# Antibody Fv design against YbcN

The target is the DNA base-flipping protein YbcN from Gammaproteobacteria.

Target sequence: FRMVLKPWREKRSLSQNALSHMWYSEISEYLISRGKTFATPAWVKDALKHTYLGYETKDLVDVVTGDITTIQSLRHTSDLDTGEMYVFLCKVEAWAMNIGCHLTIPQSSEFQQLRDKQEA

Starting Fv: VH: QVQLVQSGAEVKKPGSSVKVSCKASGYTDNQDPFSWVRQAPGQGLEYLGIIISFLGLANYNEKFKGRVTITADKSTSTAYMELSSLRSEDTAVYYCARPGGKGLSGQSPFGVWGQGTMVTVSS VL: DVVMTQSPLSLPVTLGQPASISCRSSQSLLYKNGPSPLYWFQQRPGQSPRRLIYKVSKRDSGVPDRFSGSGSGTDFTLKISRVEAEDVGVYYCMQHLHYPPTFGQGTKLEIK

Predicted complex (target, then binder):
Amino acid sequence: FRMVLKPWREKRSLSQNALSHMWYSEISEYLISRGKTFATPAWVKDALKHTYLGYETKDLVDVVTGDITTIQSLRHTSDLDTGEMYVFLCKVEAWAMNIGCHLTIPQSSEFQQLRDKQEA
Amino acid sequence: QVQLVQSGAEVKKPGSSVKVSCKASGYTDNQDPFSWVRQAPGQGLEYLGIIISFLGLANYNEKFKGRVTITADKSTSTAYMELSSLRSEDTAVYYCARPGGKGLSGQSPFGVWGQGTMVTVSS
Amino acid sequence: DVVMTQSPLSLPVTLGQPASISCRSSQSLLYKNGPSPLYWFQQRPGQSPRRLIYKVSKRDSGVPDRFSGSGSGTDFTLKISRVEAEDVGVYYCMQHLHYPPTFGQGTKLEIK
Repeated sequence: FRMVLKPWREKRSLSQNALSHMWYSEISEYLISRGKTFATPAWVKDALKHTYLGYETKDLVDVVTGDITTIQSLRHTSDLDTGEMYVFLCKVEAWAMNIGCHLTIPQSSEFQQLRDKQEA
Repeated sequence: QVQLVQSGAEVKKPGSSVKVSCKASGYTDNQDPFSWVRQAPGQGLEYLGIIISFLGLANYNEKFKGRVTITADKSTSTAYMELSSLRSEDTAVYYCARPGGKGLSGQSPFGVWGQGTMVTVSS
Repeated sequence: DVVMTQSPLSLPVTLGQPASISCRSSQSLLYKNGPSPLYWFQQRPGQSPRRLIYKVSKRDSGVPDRFSGSGSGTDFTLKISRVEAEDVGVYYCMQHLHYPPTFGQGTKLEIK
């Protein structure tokens, strides 16, 4: 007879963040198997962040003239709330499915819990 | 709302190539893929492949690998499908498509279709 | 490749009567992360295909509730509870679990 104690680690969007890193590794392995040998997990992470987080528009005001210049600024994953991170992961999962990569979604993950609420 | 507008009909000789374009208009982002499907006259639908333009990644139906090349131009939101070594059996309507739809259906494949491009290969 | 087999291939139906289209896959479409990626399309004469049903049973926006999808594993069905004149066309199932995606041969629905 053996008792197993489950570690308790629940930080807000941290579980979505952990899932994303698992997916970067799964996507990397898939792409490498398809001949894309440059596709390390780090490369996948950077490519997907640039692709699916995109840019946000900012207005800069010249303090002397009052002129407004509009620029685009790259979004950071650390700035995403739980709902924004969910949307990002949905885009990544859909993208992977479209090229034949089946990502692992743990049943207990925050992503799956959020998806259950959205798809009820 | 996204629309997909394809280039016009083409008539080609056997052994030549054809390049069909598909331009997305309306709001789009660079993450959305372009898929290509064809339909011979009076026949069903056949998948050719997909491109994710932001990563320069294409994946093909093995049946057409070596004859089909799918590319994209992110600056114009346009995808291209080129089919080489044309044969009479390549005569078909060629469609592009993308994920689309309201709400949760928007991430499912083949939600938005182009109008189709007739390619006729005359012998 | 996964073969999708539709039955019947030709479906003459009297207006107002139900219609049922079967789609069978040569491999299981059970998906570990959710509903099977199994889709239904309608192609009206002279038009591009239009998606009706996504993920087995979910209707796209603007699709009448007389259309319903069901099934699991290898066996899937599209039903039209009461056929209307505008339903004339060819219906295709498609699987998107196994690469490449594959379509059924089509079922031509006609009003008799």

Every structure and outcome described here is a computed prediction, and none rests on a measurement.

## Heavy-chain loops H2 and H3

Round 1 puts aspartate in place of H:Leu57, isoleucine in place of H:Leu104 and glutamate in place of H:Ser105 (H: and L: mark the heavy and light chains, each numbered sequentially; target residues have no prefix). H:Leu57 lies against Leu31 and Lys36, while the other two make no lasting contact.

Predicted affinity increases, and this variant becomes the incumbent, the design on which further mutations are made. H:Asp57 forms a salt bridge with Lys36, and H:Ile104 meets Tyr86, Val87 and Cys90. H:Glu105 hydrogen-bonds to Tyr86 and touches Arg115, although it sits near the like-charged Glu119. The charge pair and the added hydrophobic contact may both help, but their contributions cannot be separated.

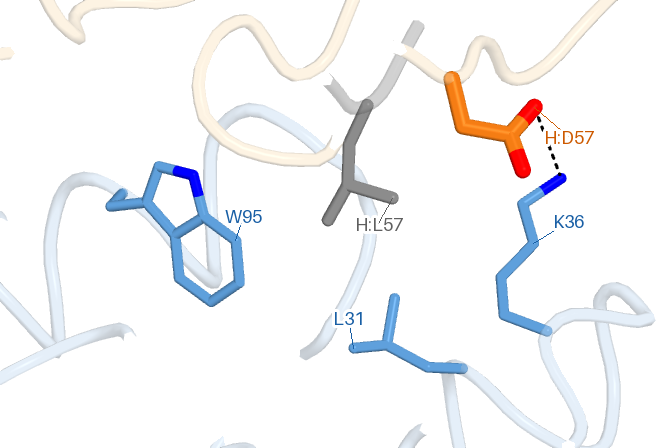
Aspartate (orange) in place of H:Leu57 (gray), with target residues Leu31, Lys36 and Trp95 in blue. The close-ups each come from a single predicted structure, whose polar contacts are dashed; the text counts only contacts that most of the models share.

Round 2 tries glutamate in place of H:Asp57, the partner of Lys36, and aspartate in place of H:Glu105, which contacts Tyr86 and Arg115.

Computed binding is essentially unchanged, so the incumbent stays. H:Glu57 keeps the salt bridge and reaches Phe38, whereas the shorter H:Asp105 loses Tyr86 and Arg115 but remains near Glu119. Either acid appears able to pair with Lys36, although opposing effects at the two sites could cancel.

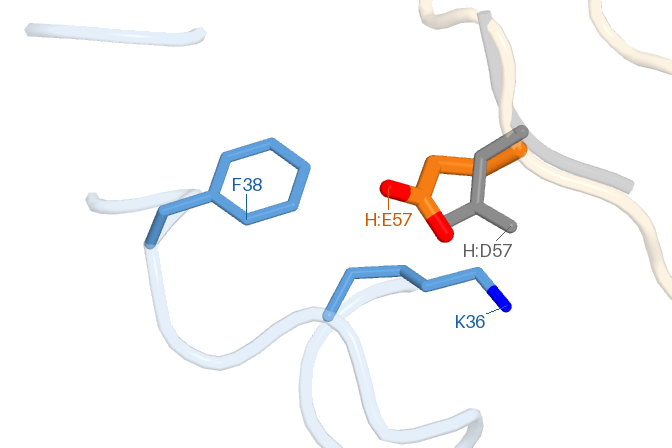
Glutamate in place of H:Asp57, with target residues Lys36 and Phe38.

## Loop L1 and contacts across both chains

Round 3 introduces serine in place of L:Asn33, which hydrogen-bonds to the backbone of Leu103 and Ile105 and rests against Ile105.

Computed binding goes up, and the serine is carried forward. It retains the bond to Ile105 and also touches Thr104. Nearby, L:Tyr31 gains a bond to the Leu103 backbone, while L:Lys32 and L:Leu97 lose bonds to His102. The smaller polar side chain probably lets CDR-L1 settle better against this target loop.

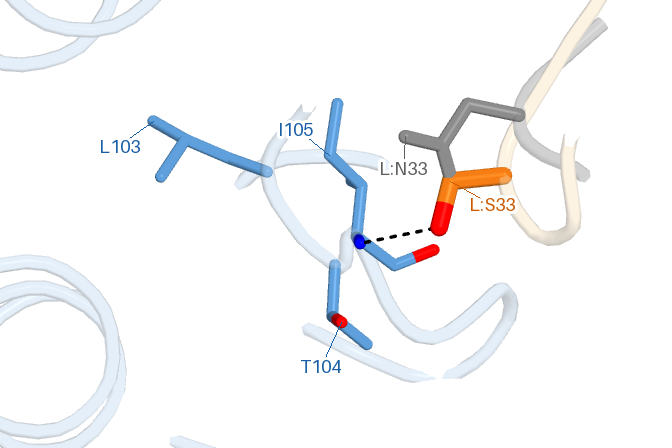
Serine in place of L:Asn33, with target residues Leu103, Thr104 and Ile105.

Round 4 combines leucine in place of H:Gln31, tryptophan in place of H:Pro109 and phenylalanine in place of L:Ser33. The glutamine contacts Thr51 and Tyr52, the proline Asn98, and the serine Thr104 and Ile105.

Predicted affinity decreases sharply, and the mutations are discarded. The Fv shifts on the target. H:Trp109 hydrogen-bonds to Asn98 and the Met97 backbone, but H:Leu31 loses Tyr52 and L:Phe33 lacks the bond to Ile105. Two large rings at formerly compact positions may be more than the original arrangement can accommodate.

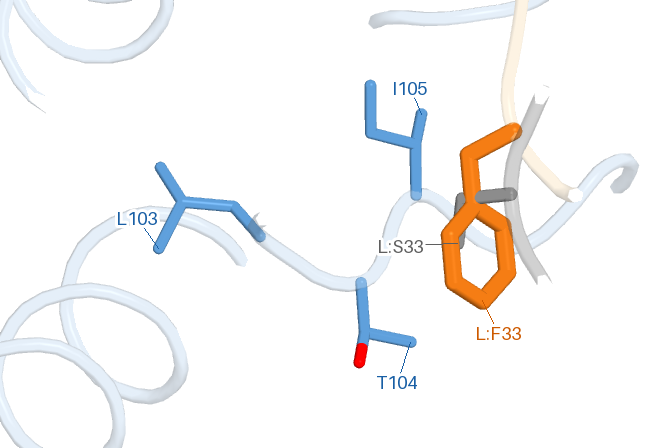
Phenylalanine in place of L:Ser33, with target residues Leu103, Thr104 and Ile105.

Round 5 tests proline in place of H:Ile50, which touches Ile99, and aspartate in place of L:Tyr99, which lies against Arg34.

The variant is expected to be a much weaker binder and is not kept. L:Asp99 forms a salt bridge with Arg34 and H:Pro50 meets Asn98, but the Fv moves and H:Phe54 parts from Leu48 and Thr51. Proline may distort the base of CDR-H2, or the tyrosine ring may be missed; the new charge pair evidently does not compensate.

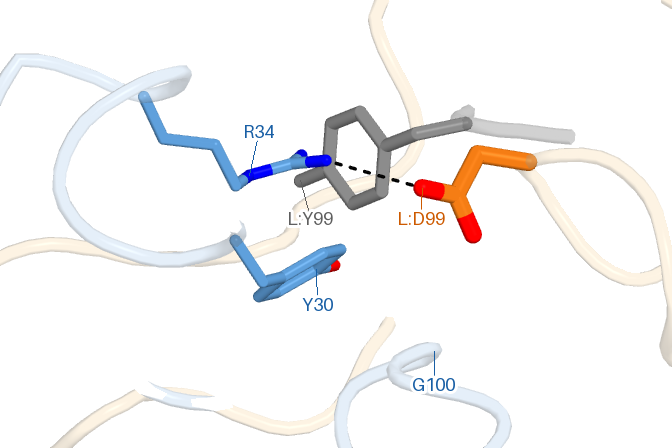
Aspartate in place of L:Tyr99, with target residues Tyr30, Arg34 and Gly100.

Round 6 puts glutamine in place of both H:Pro109 and L:Tyr31. The proline contacts Asn98, while the tyrosine covers His102 and Leu103 and hydrogen-bonds to the Leu103 backbone.

Computed binding goes down steeply, leaving the incumbent in place. H:Gln109 still engages Asn98, but L:Gln31 only grazes His102. Loss of the tyrosine's aromatic surface and hydrogen bond is a plausible cause, though neither mutation is tested alone.

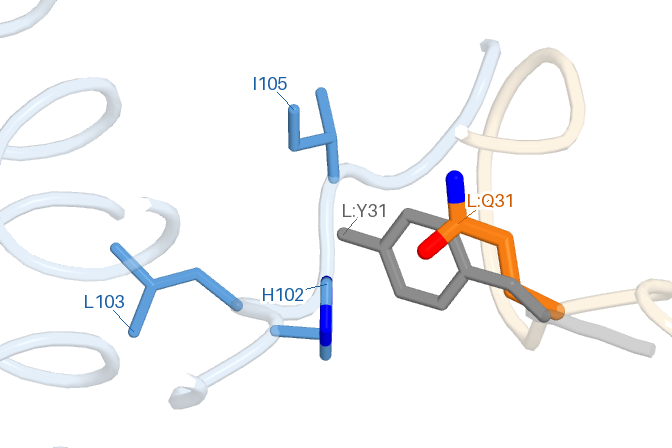
Glutamine in place of L:Tyr31, with target residues His102, Leu103 and Ile105.

## The helical face around Trp95 and Asn98

Round 7 tries asparagine in place of H:Gln107, whose backbone hydrogen-bonds to Asn98.

Predicted affinity holds about level, and the glutamine stays. H:Asn107 preserves the bond and adds contact with Ala94, while L:Lys32 loses its hold on Thr104. A bond made through the backbone presumably depends little on side-chain length.

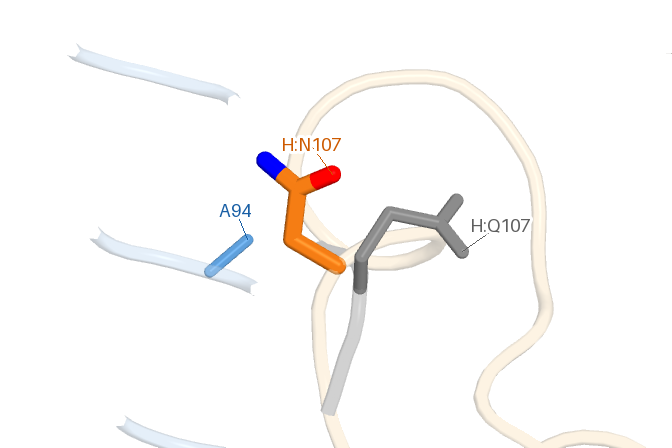
Asparagine in place of H:Gln107, with target residue Ala94.

Round 8 introduces proline in place of H:Phe54, which sits against Ala47, Leu48, Thr51 and Trp95.

Computed binding hardly changes, and the incumbent is retained. Proline keeps only Thr51 and Trp95, and H:Asn59 gains a hydrogen bond to Tyr30. The aromatic ring thus seems dispensable when a smaller nonpolar residue covers that part of the patch.

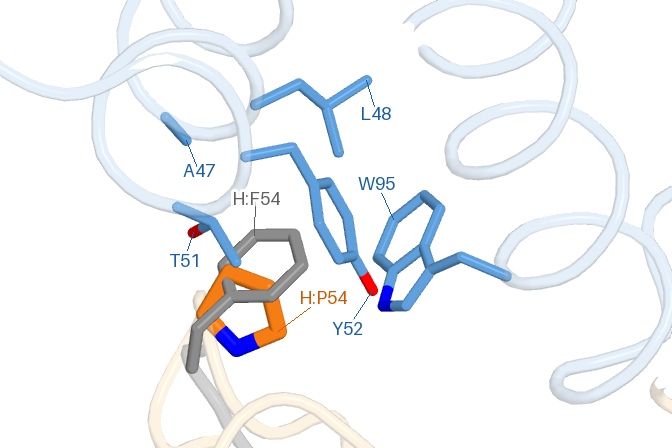
Proline in place of H:Phe54, with target residues Ala47, Leu48, Thr51, Tyr52 and Trp95.

Round 9 pairs phenylalanine in place of H:Pro33, which contacts Ile99, with leucine in place of H:Ser108, which only brushes Met97 and Asn98.

The variant is expected to bind about as well as the incumbent and is not adopted. H:Phe33 spans Trp95, Asn98 and Ile99, and H:Leu108 reaches Met97. However, H:Pro99 and H:Pro109 lose Asn98 and H:Leu55 loses Leu31, so the added bulk seems merely to trade some contacts for others.

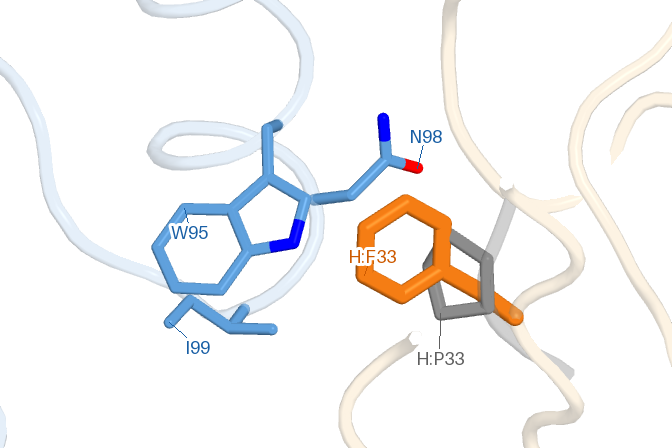
Phenylalanine in place of H:Pro33, with target residues Trp95, Asn98 and Ile99.

Round 10 puts leucine in place of H:Phe54, on the patch formed by Ala47, Leu48, Thr51 and Trp95, and glycine in place of H:Ser108, at the fringe of Met97 and Asn98.

Predicted affinity increases, and both mutations join the incumbent. H:Leu54 contacts Thr51 and Trp95, as proline does, and H:Gly108 remains only marginally engaged. H:Asn59 gains a hydrogen bond to Lys36, but bonds from the heavy-chain backbone to Arg34 and Asn98 disappear. These contacts do not readily explain the improvement.

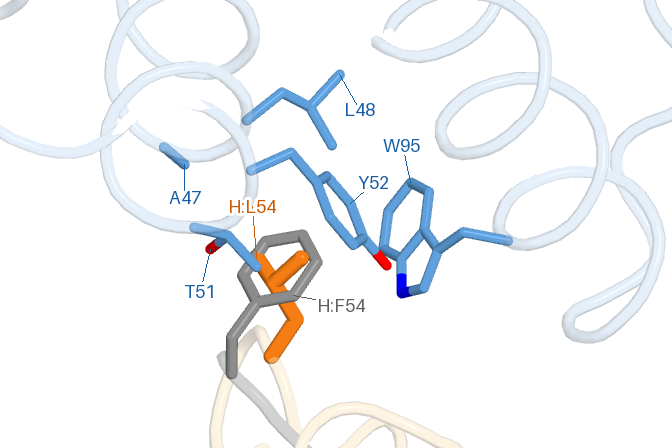
Leucine in place of H:Phe54, with target residues Ala47, Leu48, Thr51, Tyr52 and Trp95.

## Loops H3 and L1

Round 11 tests glycine in place of H:Ile104 and asparagine in place of both H:Gln107 and L:Ser33. The isoleucine rests on Tyr86 and Cys90, the glutamine skims Met97, and the serine contacts Thr104 and Ile105.

Computed binding goes down, so the incumbent stands. H:Gly104 makes no lasting contact, and H:Asn107 remains peripheral. L:Asn33 bonds to the backbone of Leu103 and Ile105, but L:Tyr31 no longer lies against Leu103. Given round 3, the return to L:Asn33 probably contributes, as may the lost hydrophobic contact of H:Ile104.

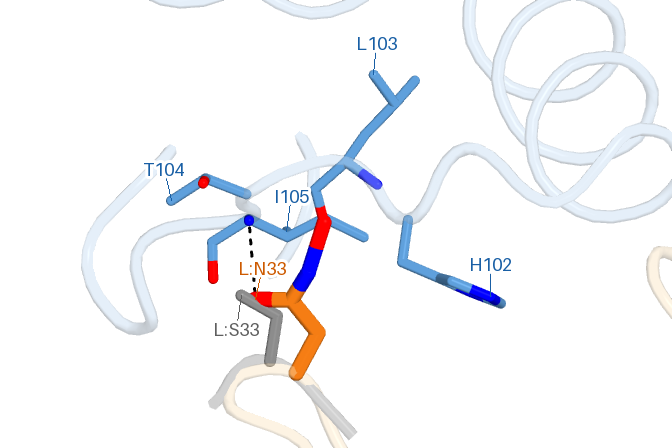
Asparagine in place of L:Ser33, with target residues His102, Leu103, Thr104 and Ile105.

Round 12 combines leucine in place of H:Gly108, which scarcely reaches Met97 and Asn98, with asparagine in place of L:Ser33, beside Thr104 and Ile105.

This variant is expected to be a weaker binder and is set aside. H:Leu108 meets Met97, and L:Asn33 again bonds to the target backbone. Meanwhile, H:Ile104 loses Cys90, and L:Tyr31 loses both its packing and its hydrogen bond with Leu103. The recurring pattern suggests that L:Asn33 competes with the tyrosine for Leu103.

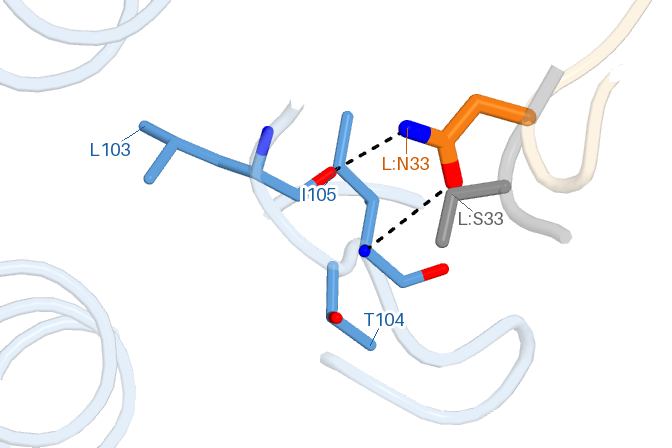
Asparagine in place of L:Ser33, with target residues Leu103, Thr104 and Ile105.

## Loop H2 with L1 and H3

Round 13 introduces tyrosine in place of H:Asp57, arginine in place of H:Asn59 and threonine in place of L:Lys32. The aspartate pairs with Lys36, the asparagine touches Arg34 and bonds to Lys36, and the lysine just grazes Thr104.

Predicted affinity decreases greatly, and the incumbent is kept. The Fv cannot be placed reliably on the target, so no new contacts can be described. Removing an acid and adding a positive charge beside Arg34 and Lys36 may turn attraction into repulsion.

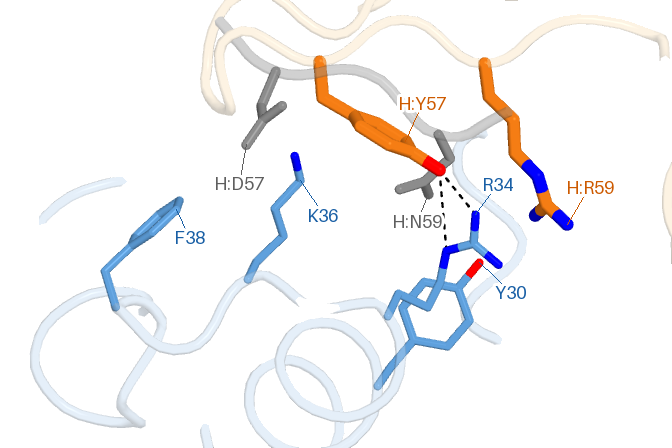
Arginine in place of H:Asn59 and tyrosine in place of H:Asp57, with target residues Tyr30, Arg34, Lys36 and Phe38.

Round 14 tries methionine in place of H:Ile52, glutamine in place of H:Pro99 and valine in place of L:Ser33. The isoleucine contacts Trp95 and Ile99, the proline Asn98, and the serine Thr104 and Ile105.

Computed binding goes down by a large margin, and none of the mutations is retained. H:Met52 keeps only Ile99, and H:Gln99 makes glancing contact with Ala94, Trp95 and Asn98. L:Val33 touches Thr104 but has no hydroxyl to bond to Ile105. Poorer fit on the helix and the missing hydrogen bond could both contribute.

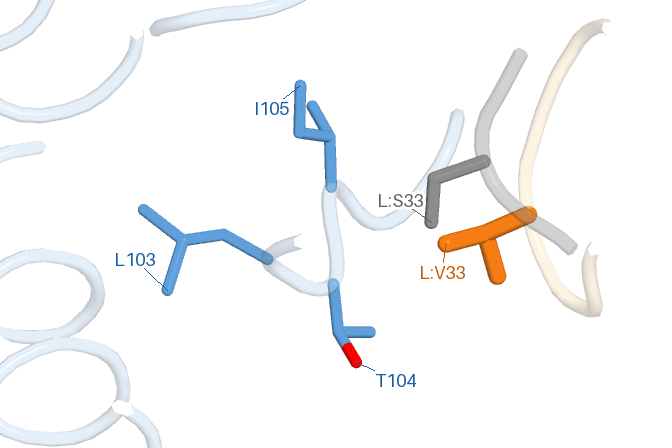
Valine in place of L:Ser33, with target residues Leu103, Thr104 and Ile105.

## The whole interface

The best design is the incumbent from round 10, which differs from the start by H:Leu54, H:Asp57, H:Ile104, H:Glu105, H:Gly108 and L:Ser33. It is expected to be a much stronger binder than the starting Fv, and its interface is predicted with confidence.

Final Fv: VH: QVQLVQSGAEVKKPGSSVKVSCKASGYTDNQDPFSWVRQAPGQGLEYLGIIISLLGDANYNEKFKGRVTITADKSTSTAYMELSSLRSEDTAVYYCARPGGKGIEGQGPFGVWGQGTMVTVSS VL: DVVMTQSPLSLPVTLGQPASISCRSSQSLLYKSGPSPLYWFQQRPGQSPRRLIYKVSKRDSGVPDRFSGSGSGTDFTLKISRVEAEDVGVYYCMQHLHYPPTFGQGTKLEIK

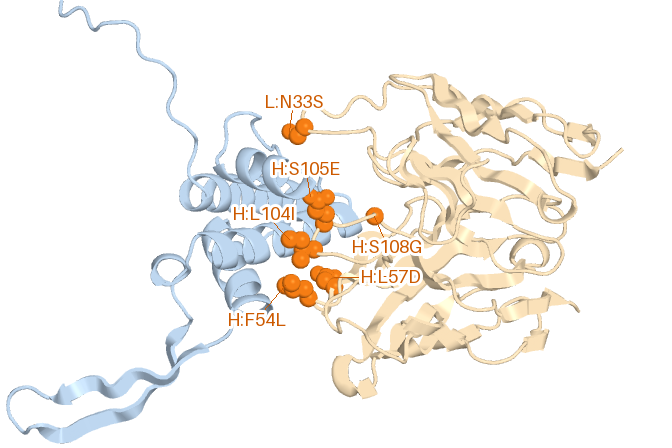
The final complex, with the target in pale blue, the Fv in pale orange and side chains that differ from the start as orange spheres.

The predictions favor moderately sized nonpolar side chains on the target's helices: H:Ile50, H:Ile52 and H:Leu54 across Ile99, Trp95 and Thr51, H:Leu55 at Leu31 and Trp43, H:Pro99 at Asn98, and H:Ile104 at Tyr86 and Cys90. Beside the basic Arg34 and Lys36, they favor an acid at H:57, accompanied by neutral H:Asn59 and aromatic L:Tyr99. Along the loop from His102 to Ile105, they favor tyrosine at L:31 and a small hydrogen-bonding residue at L:33, where serine is the only improvement isolated by a single mutation.

The features to avoid are inferred mostly from combined mutations. They are added positive charge near Arg34 and Lys36, residues larger than serine at L:33, loss of the L:Tyr31 ring, proline at H:50, and larger replacements for H:Pro99 or H:Pro109. New hydrogen bonds or salt bridges offer little predicted benefit when they come at the expense of existing packing.